Mutating a minibinder against a DUF721 domain-containing protein

The target was a DUF721 domain-containing protein from Pseudomonadota.

Target sequence: MKSDSQKIALYRKVNGFTGPLARSRWHWRTRWLARLLAQWVWWKNAGRRQQQVADIAQEWQRLFGLPHLWPIERISDGTAYCRILFPCSLEGSGDVAACHRLMEYDRALLEKIGGRLVVLQSRADPRVTGGCKVAIRPLGDTREDLIPARLLD

Starting binder sequence: GLPPPGPDATREEIEAYYDEQFSALLLQMEESANAGDFDLAARVALRMEAVWDGDQEDLAAYARRQ

Here is the predicted structure of the unmutated complex.
């Protein structure tokens, strides 16, 4: 198993490329790359489909292997509210749409677990502090009350 | 494949070259990831980063010529 510092260095390098890529004329390709990476992570880490929102969020955390960087802040009304604390190449860029495209990895991985993701606050928005804020619900939850960050600008 | 852009390359020539380079590396990335070789996929990603850097540099040079 790689050490925590080796994992962070790898995440930083991957994020340092995929962030600019999500802003480029090749941004549509980031969707396919993200889905391939999610499939690889799912297979290599023996991902497990879950039913309850708490279990879905915990499995998502486990697949990252660094749970302190993706804390679950609270669970209420069938929704897990999480933060993403890992430094992001899009931080402060203003390009929330690129953040949405970059998050395809997390959406694809959660879909395999049985969840869906809404980004409530993106750190690409310079007004956002304390990391990205995200909400996780089971796939079968069709509520549309959460407003994605990409729609607030 | 397409030749590298010359000093007077048009925007279309620059983009076509780098689109071809990027597309070839994207296929290699997909193949490496499907084979479960994440370290190889990461190395291909570094080569894609170099293509991205070249694309930006040549487009910036084009813009300065205008």

All structures and binding effects here were computed rather than measured, and may be mistaken.

The first design carried E15K, in the binder's first helix. All told, this variant was predicted to bind more weakly than the starting binder, which remained the reference, meaning the best design so far. The mutation reversed a negative charge, but neither binder could be placed reliably on the target, so contacts could not explain the loss.

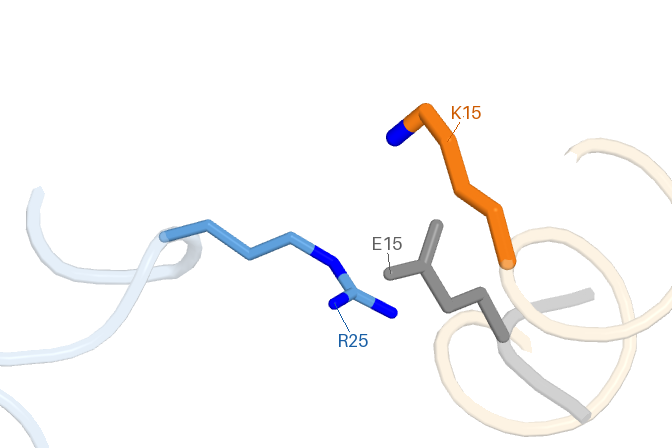
Binder mutation E15K is shown with target R25, with the old side chain in gray, the new one in orange and the target residue in blue. Here and below, any dashes link polar atoms that lie close in one sampled model; the description keeps to bonds found in a majority of the models.

For E15D, the predicted change in binding was a decrease. Aspartate kept the charge of glutamate on a side chain one carbon shorter. The binding geometry was again uncertain, and the reference stayed as it was.

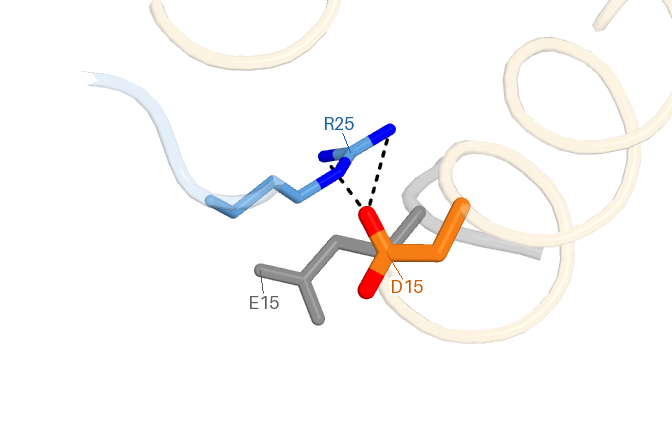
Binder mutation E15D is shown with target R25.

With M29L, further along the first helix, predicted binding held about steady. A branched hydrophobic side chain replaced a flexible one, usually a mild exchange, though neither model was dependable enough to show what it touched. Methionine was retained.

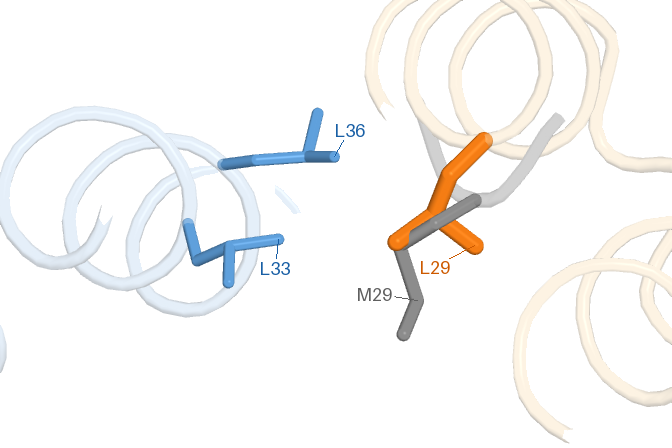
Binder mutation M29L is shown with target L33 and L36.

Engineered together into the reference, E15D and E49I loosened predicted binding. The latter replaced an acid in the second helix with a hydrophobic residue. The binder still had no trustworthy placement, and since E15D had already fared worse alone, the isoleucine could not be blamed. Neither was kept.

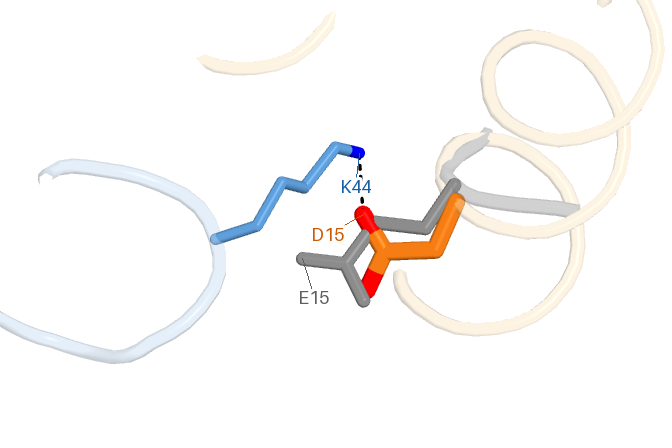
Binder mutation E15D is shown with target K44, with the old binder laid onto the new pose.

When S23D was introduced, the target gained a far tighter predicted partner. The binder now settled into a well-defined position, with D23 in its first helix lying against target R29 and forming a salt bridge to it. Serine had offered no charge to pair with arginine, so the new attraction plausibly helped anchor the helix. This design became the reference.

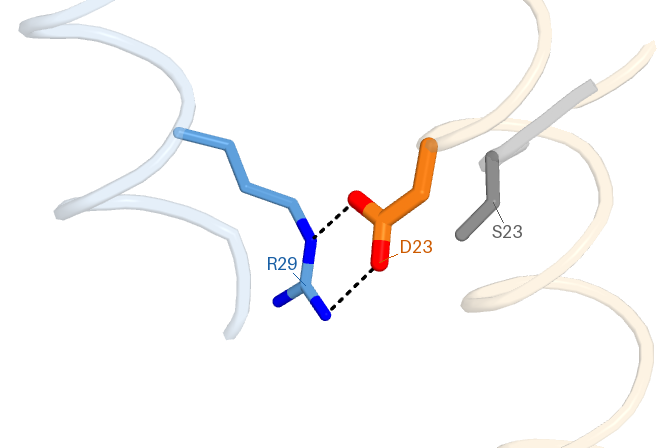
Binder mutation S23D is shown with target R29.

Overall, the D55Y variant was predicted to bind far more weakly. In the reference, D55 in the binder's second helix formed a salt bridge with target R25 and rested against target W26. With tyrosine there, the complex could no longer be modelled with confidence. Losing the charge, adding a bulky ring, or both probably unsettled this end of the interface, and D55 was retained.

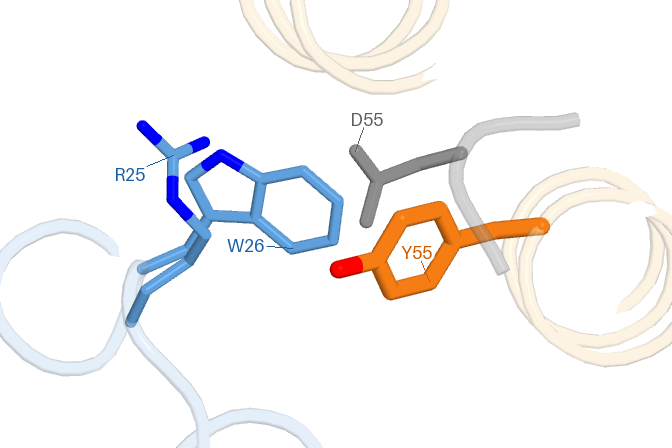
Binder mutation D55Y is shown with target R25 and W26.

For E15D combined with W52F, the computed change in binding was a large decrease. Binder E15 had formed a salt bridge with target R25, while W52, in the second helix, had nestled among target F17, P20, L21, S24 and W26. The variant had no reliable placement. The smaller phenylalanine may have filled that broad patch less well, but its effect could not be separated from that of the shortened acid. Both were dropped.

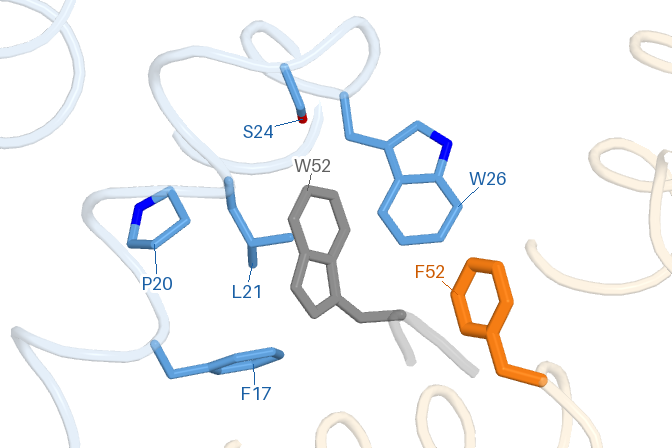
Binder mutation W52F is shown with target F17, P20, L21, S24 and W26, with the variant laid onto the earlier design's pose.

With E30V and N34V, late in the first helix, predicted binding weakened sharply. V30 met target L36 as the glutamate had, but V34 lost the asparagine's light touch on target W43. Elsewhere, binder M29 lost contact with target L36 and binder W52 with target F17, although binder F22 gained target L21. Valine branches close to the backbone and suits helices poorly, so the pair may have disturbed how the helix sat. The reference was unchanged.

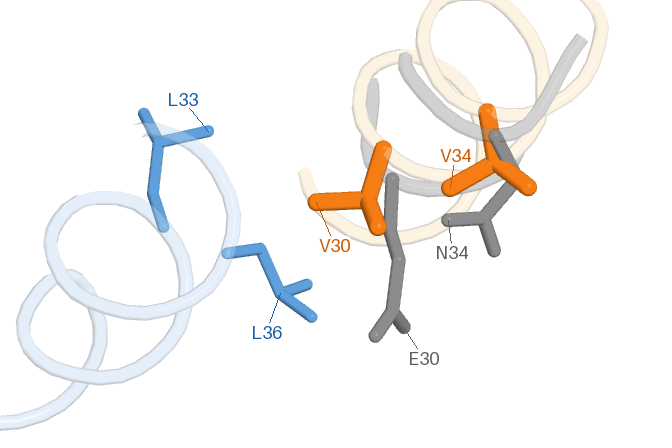
Binder mutations E30V and N34V are shown with target L33 and L36, with the old binder laid onto the new pose.

Built alone into the reference that now carried D23, E15D greatly loosened predicted binding and was discarded. D15 kept both the packing and the salt bridge with target R25, and binder F22 gained target L21, so the contacts did not explain the result. A salt bridge surviving in a model was no guarantee of an equally good design.

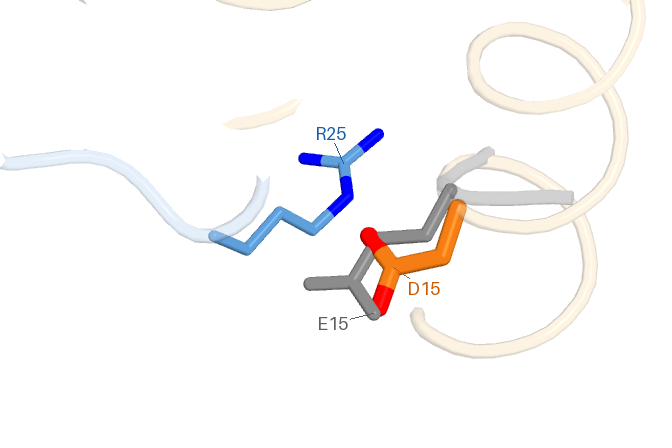
Binder mutation E15D is shown with target R25.

Once S32Y and N34F were introduced, the binder was expected to be a far looser partner. S32 had grazed target W40, whereas Y32 found no lasting contact. N34 had brushed target W43, and F34 only skimmed that residue and L36. Binder W52 again lost target F17 as binder F22 gained target L21. The two rings seemed to add bulk to the first helix without finding a surface to bury against, and neither was kept.

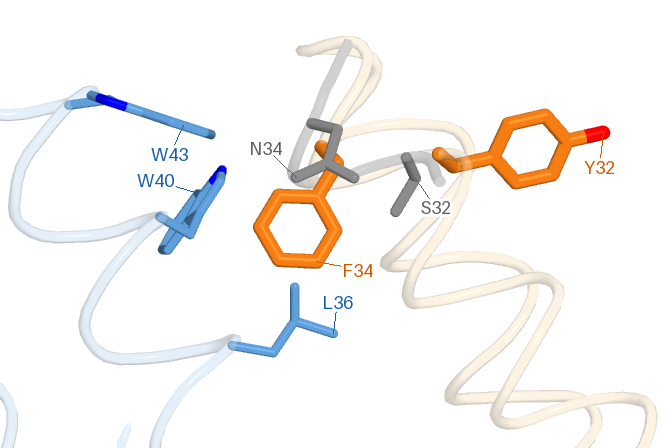
Binder mutations N34F and S32Y are shown with target L36, W40 and W43.

All told, the E15G variant was predicted to bind far more weakly. Glycine removed the side chain that had paired with target R25, and the binder's position became uncertain. Its flexible backbone may also have destabilized the first helix. E15 stayed.

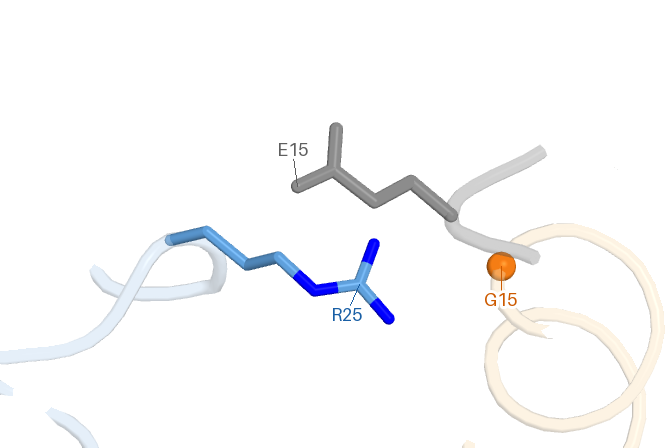
Binder mutation E15G is shown with target R25.

For A45F together with E49M, both in the second helix, the predicted change in binding was an increase. A45 had made no consistent contact, but F45 reached target V14, F17, L33 and L37. M49 kept the glutamate's contact with target F17 and added K13. Elsewhere, binder F22 gained target F17 and L21, and binder F38 gained target W43, while binder D23 and M48 stopped packing against target R29 and F17, respectively.

Filling a hydrophobic patch and removing a charge from its edge could both have helped, and neither mutation was tested alone. Both joined S23D in the new reference.

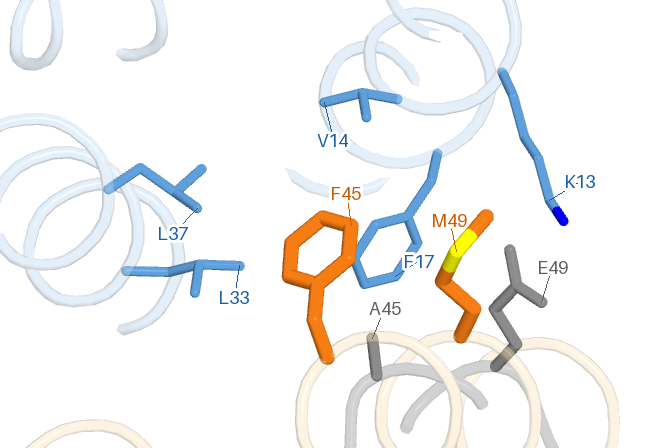
Binder mutations A45F and E49M are shown with target K13, V14, F17, L33 and L37.

With G36R, in the loop between the binder's helices, modelled binding stayed about level. Glycine had made no stable contact, while arginine lay against target W43. Arginine often pairs well with aromatic rings, but any benefit may have been offset by losing glycine's freedom in the turn. The reference kept G36.

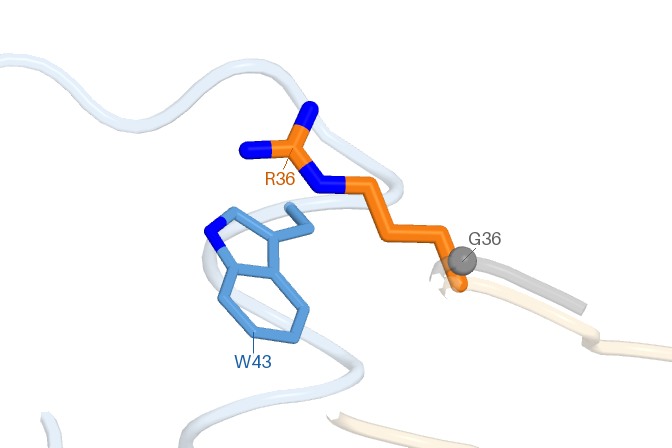
Binder mutation G36R is shown with target W43.

Engineered into the reference, F38D tightened predicted binding. Near the start of the second helix, F38 had leaned on target W40, W43 and K44. D38 gave up W43 but hydrogen-bonded to W40 and formed a salt bridge with K44 while still resting against it. Binder A41 also came into contact with target W40. A small acid apparently suited the tryptophan's ring NH and the lysine's charge, and may have let the helix approach more closely. This design became the reference.

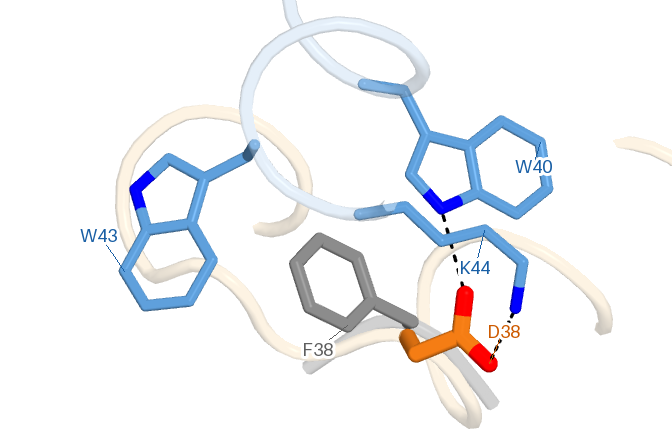
Binder mutation F38D is shown with target W40, W43 and K44.

When A33S and F45Y were introduced, the target had a looser predicted partner. In the first helix, position 33 traded contact with target W40 for Q39. Y45 met the same target residues as F45, namely V14, F17, L33 and L37, but binder F22 lost target F17. Each mutation added a hydroxyl where a nonpolar group had met a largely nonpolar surface, so either could have been costly. Neither was carried forward.

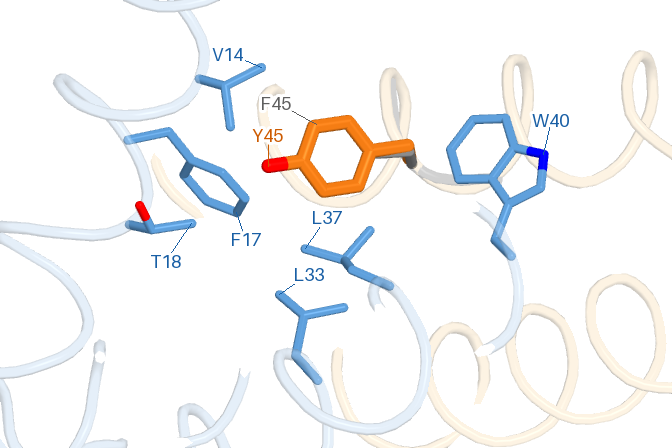
Binder mutation F45Y is shown with target V14, F17, T18, L33, L37 and W40.

Overall, the variant with A33V and G36R was predicted to bind more strongly. V33 kept alanine's contact with target W40, added Q39, and made a backbone hydrogen bond to target W43, against which binder R36 again rested. G36R alone had made little difference, which hinted that valine or the combination mattered. That comparison predated F38D, however, and A33V was never tried alone. Both entered the reference.

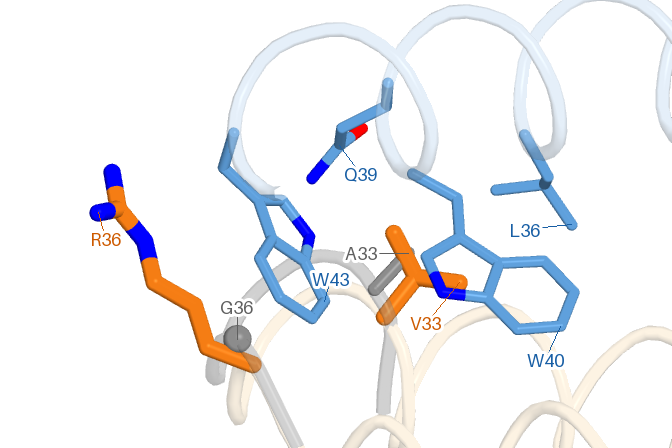
Binder mutations A33V and G36R are shown with target L36, Q39, W40 and W43.

For E15Y, the predicted change in binding was essentially none, and the reference stood. By this stage binder E15 lay against target R25 without a salt bridge, and tyrosine preserved that contact. One reading of all the mutations here was that the position needed reach without positive charge: aspartate was short, glycine had no side chain, and lysine would repel arginine. This remained tentative, since they were made in different references.

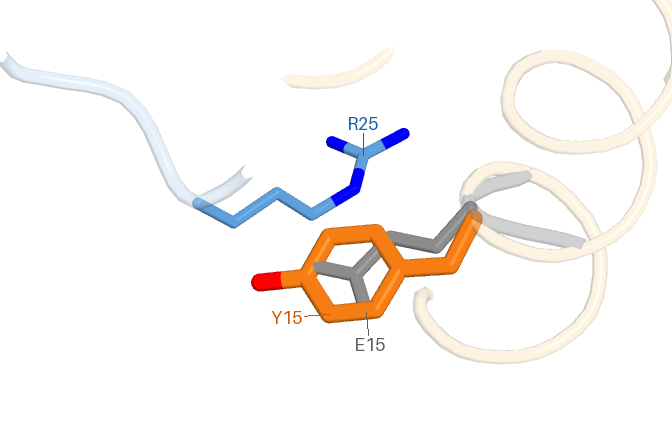
Binder mutation E15Y is shown with target R25.

The best design overall carried S23D, A33V, G36R, F38D, A45F and E49M. It had a confidently modelled interface and was predicted to bind far more strongly than the starting binder.

Final binder sequence: GLPPPGPDATREEIEAYYDEQFDALLLQMEESVNARDDDLAARVFLRMMAVWDGDQEDLAAYARRQ

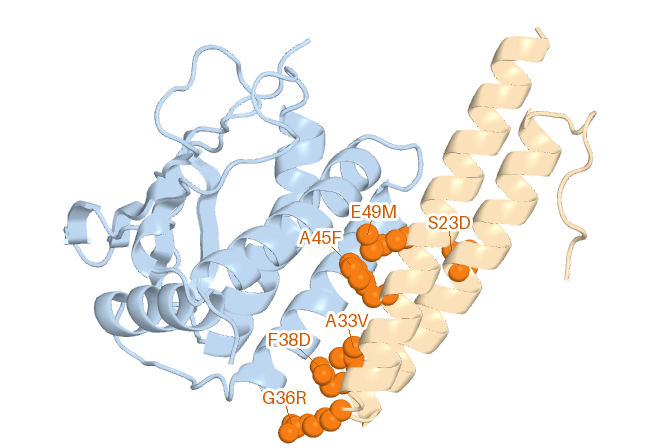
The whole final complex is shown with the target in pale blue, the binder in pale orange and the side chains that differ from the start as orange spheres.

Against this target, the predictions favored a hydrophobic centre flanked by acids facing the target's basic residues. Binder D23 paired with target R29, and binder D38 with target K44 and W40, and each improved predicted binding as a single mutation. Binder D19 and D55 both formed salt bridges with target R25, where binder position 15 fared best as glutamate or, in the last reference, tyrosine.

In the centre, the models favored large nonpolar side chains. Binder F45 covered target V14, F17, L33, L37 and W40, alongside binder M49 on target K13 and F17. Binder W52 spanned the target patch from F17 to W26, and binder F22 and L26 added packing, though those two were never varied. Position 29 accepted methionine or leucine in the starting binder. Near target Q39, W40 and W43, the predictions preferred binder V33 and R36 as a pair.

The predictions argued against lysine, aspartate or glycine at binder position 15, and against trading D55 for tyrosine. They also disfavored paired valines at 30 and 34, paired aromatic rings at 32 and 34, and paired hydroxyls at 33 and 45, without showing which member of each pair was responsible. Added bulk seemed most useful where the target offered a hydrophobic surface to bury it against.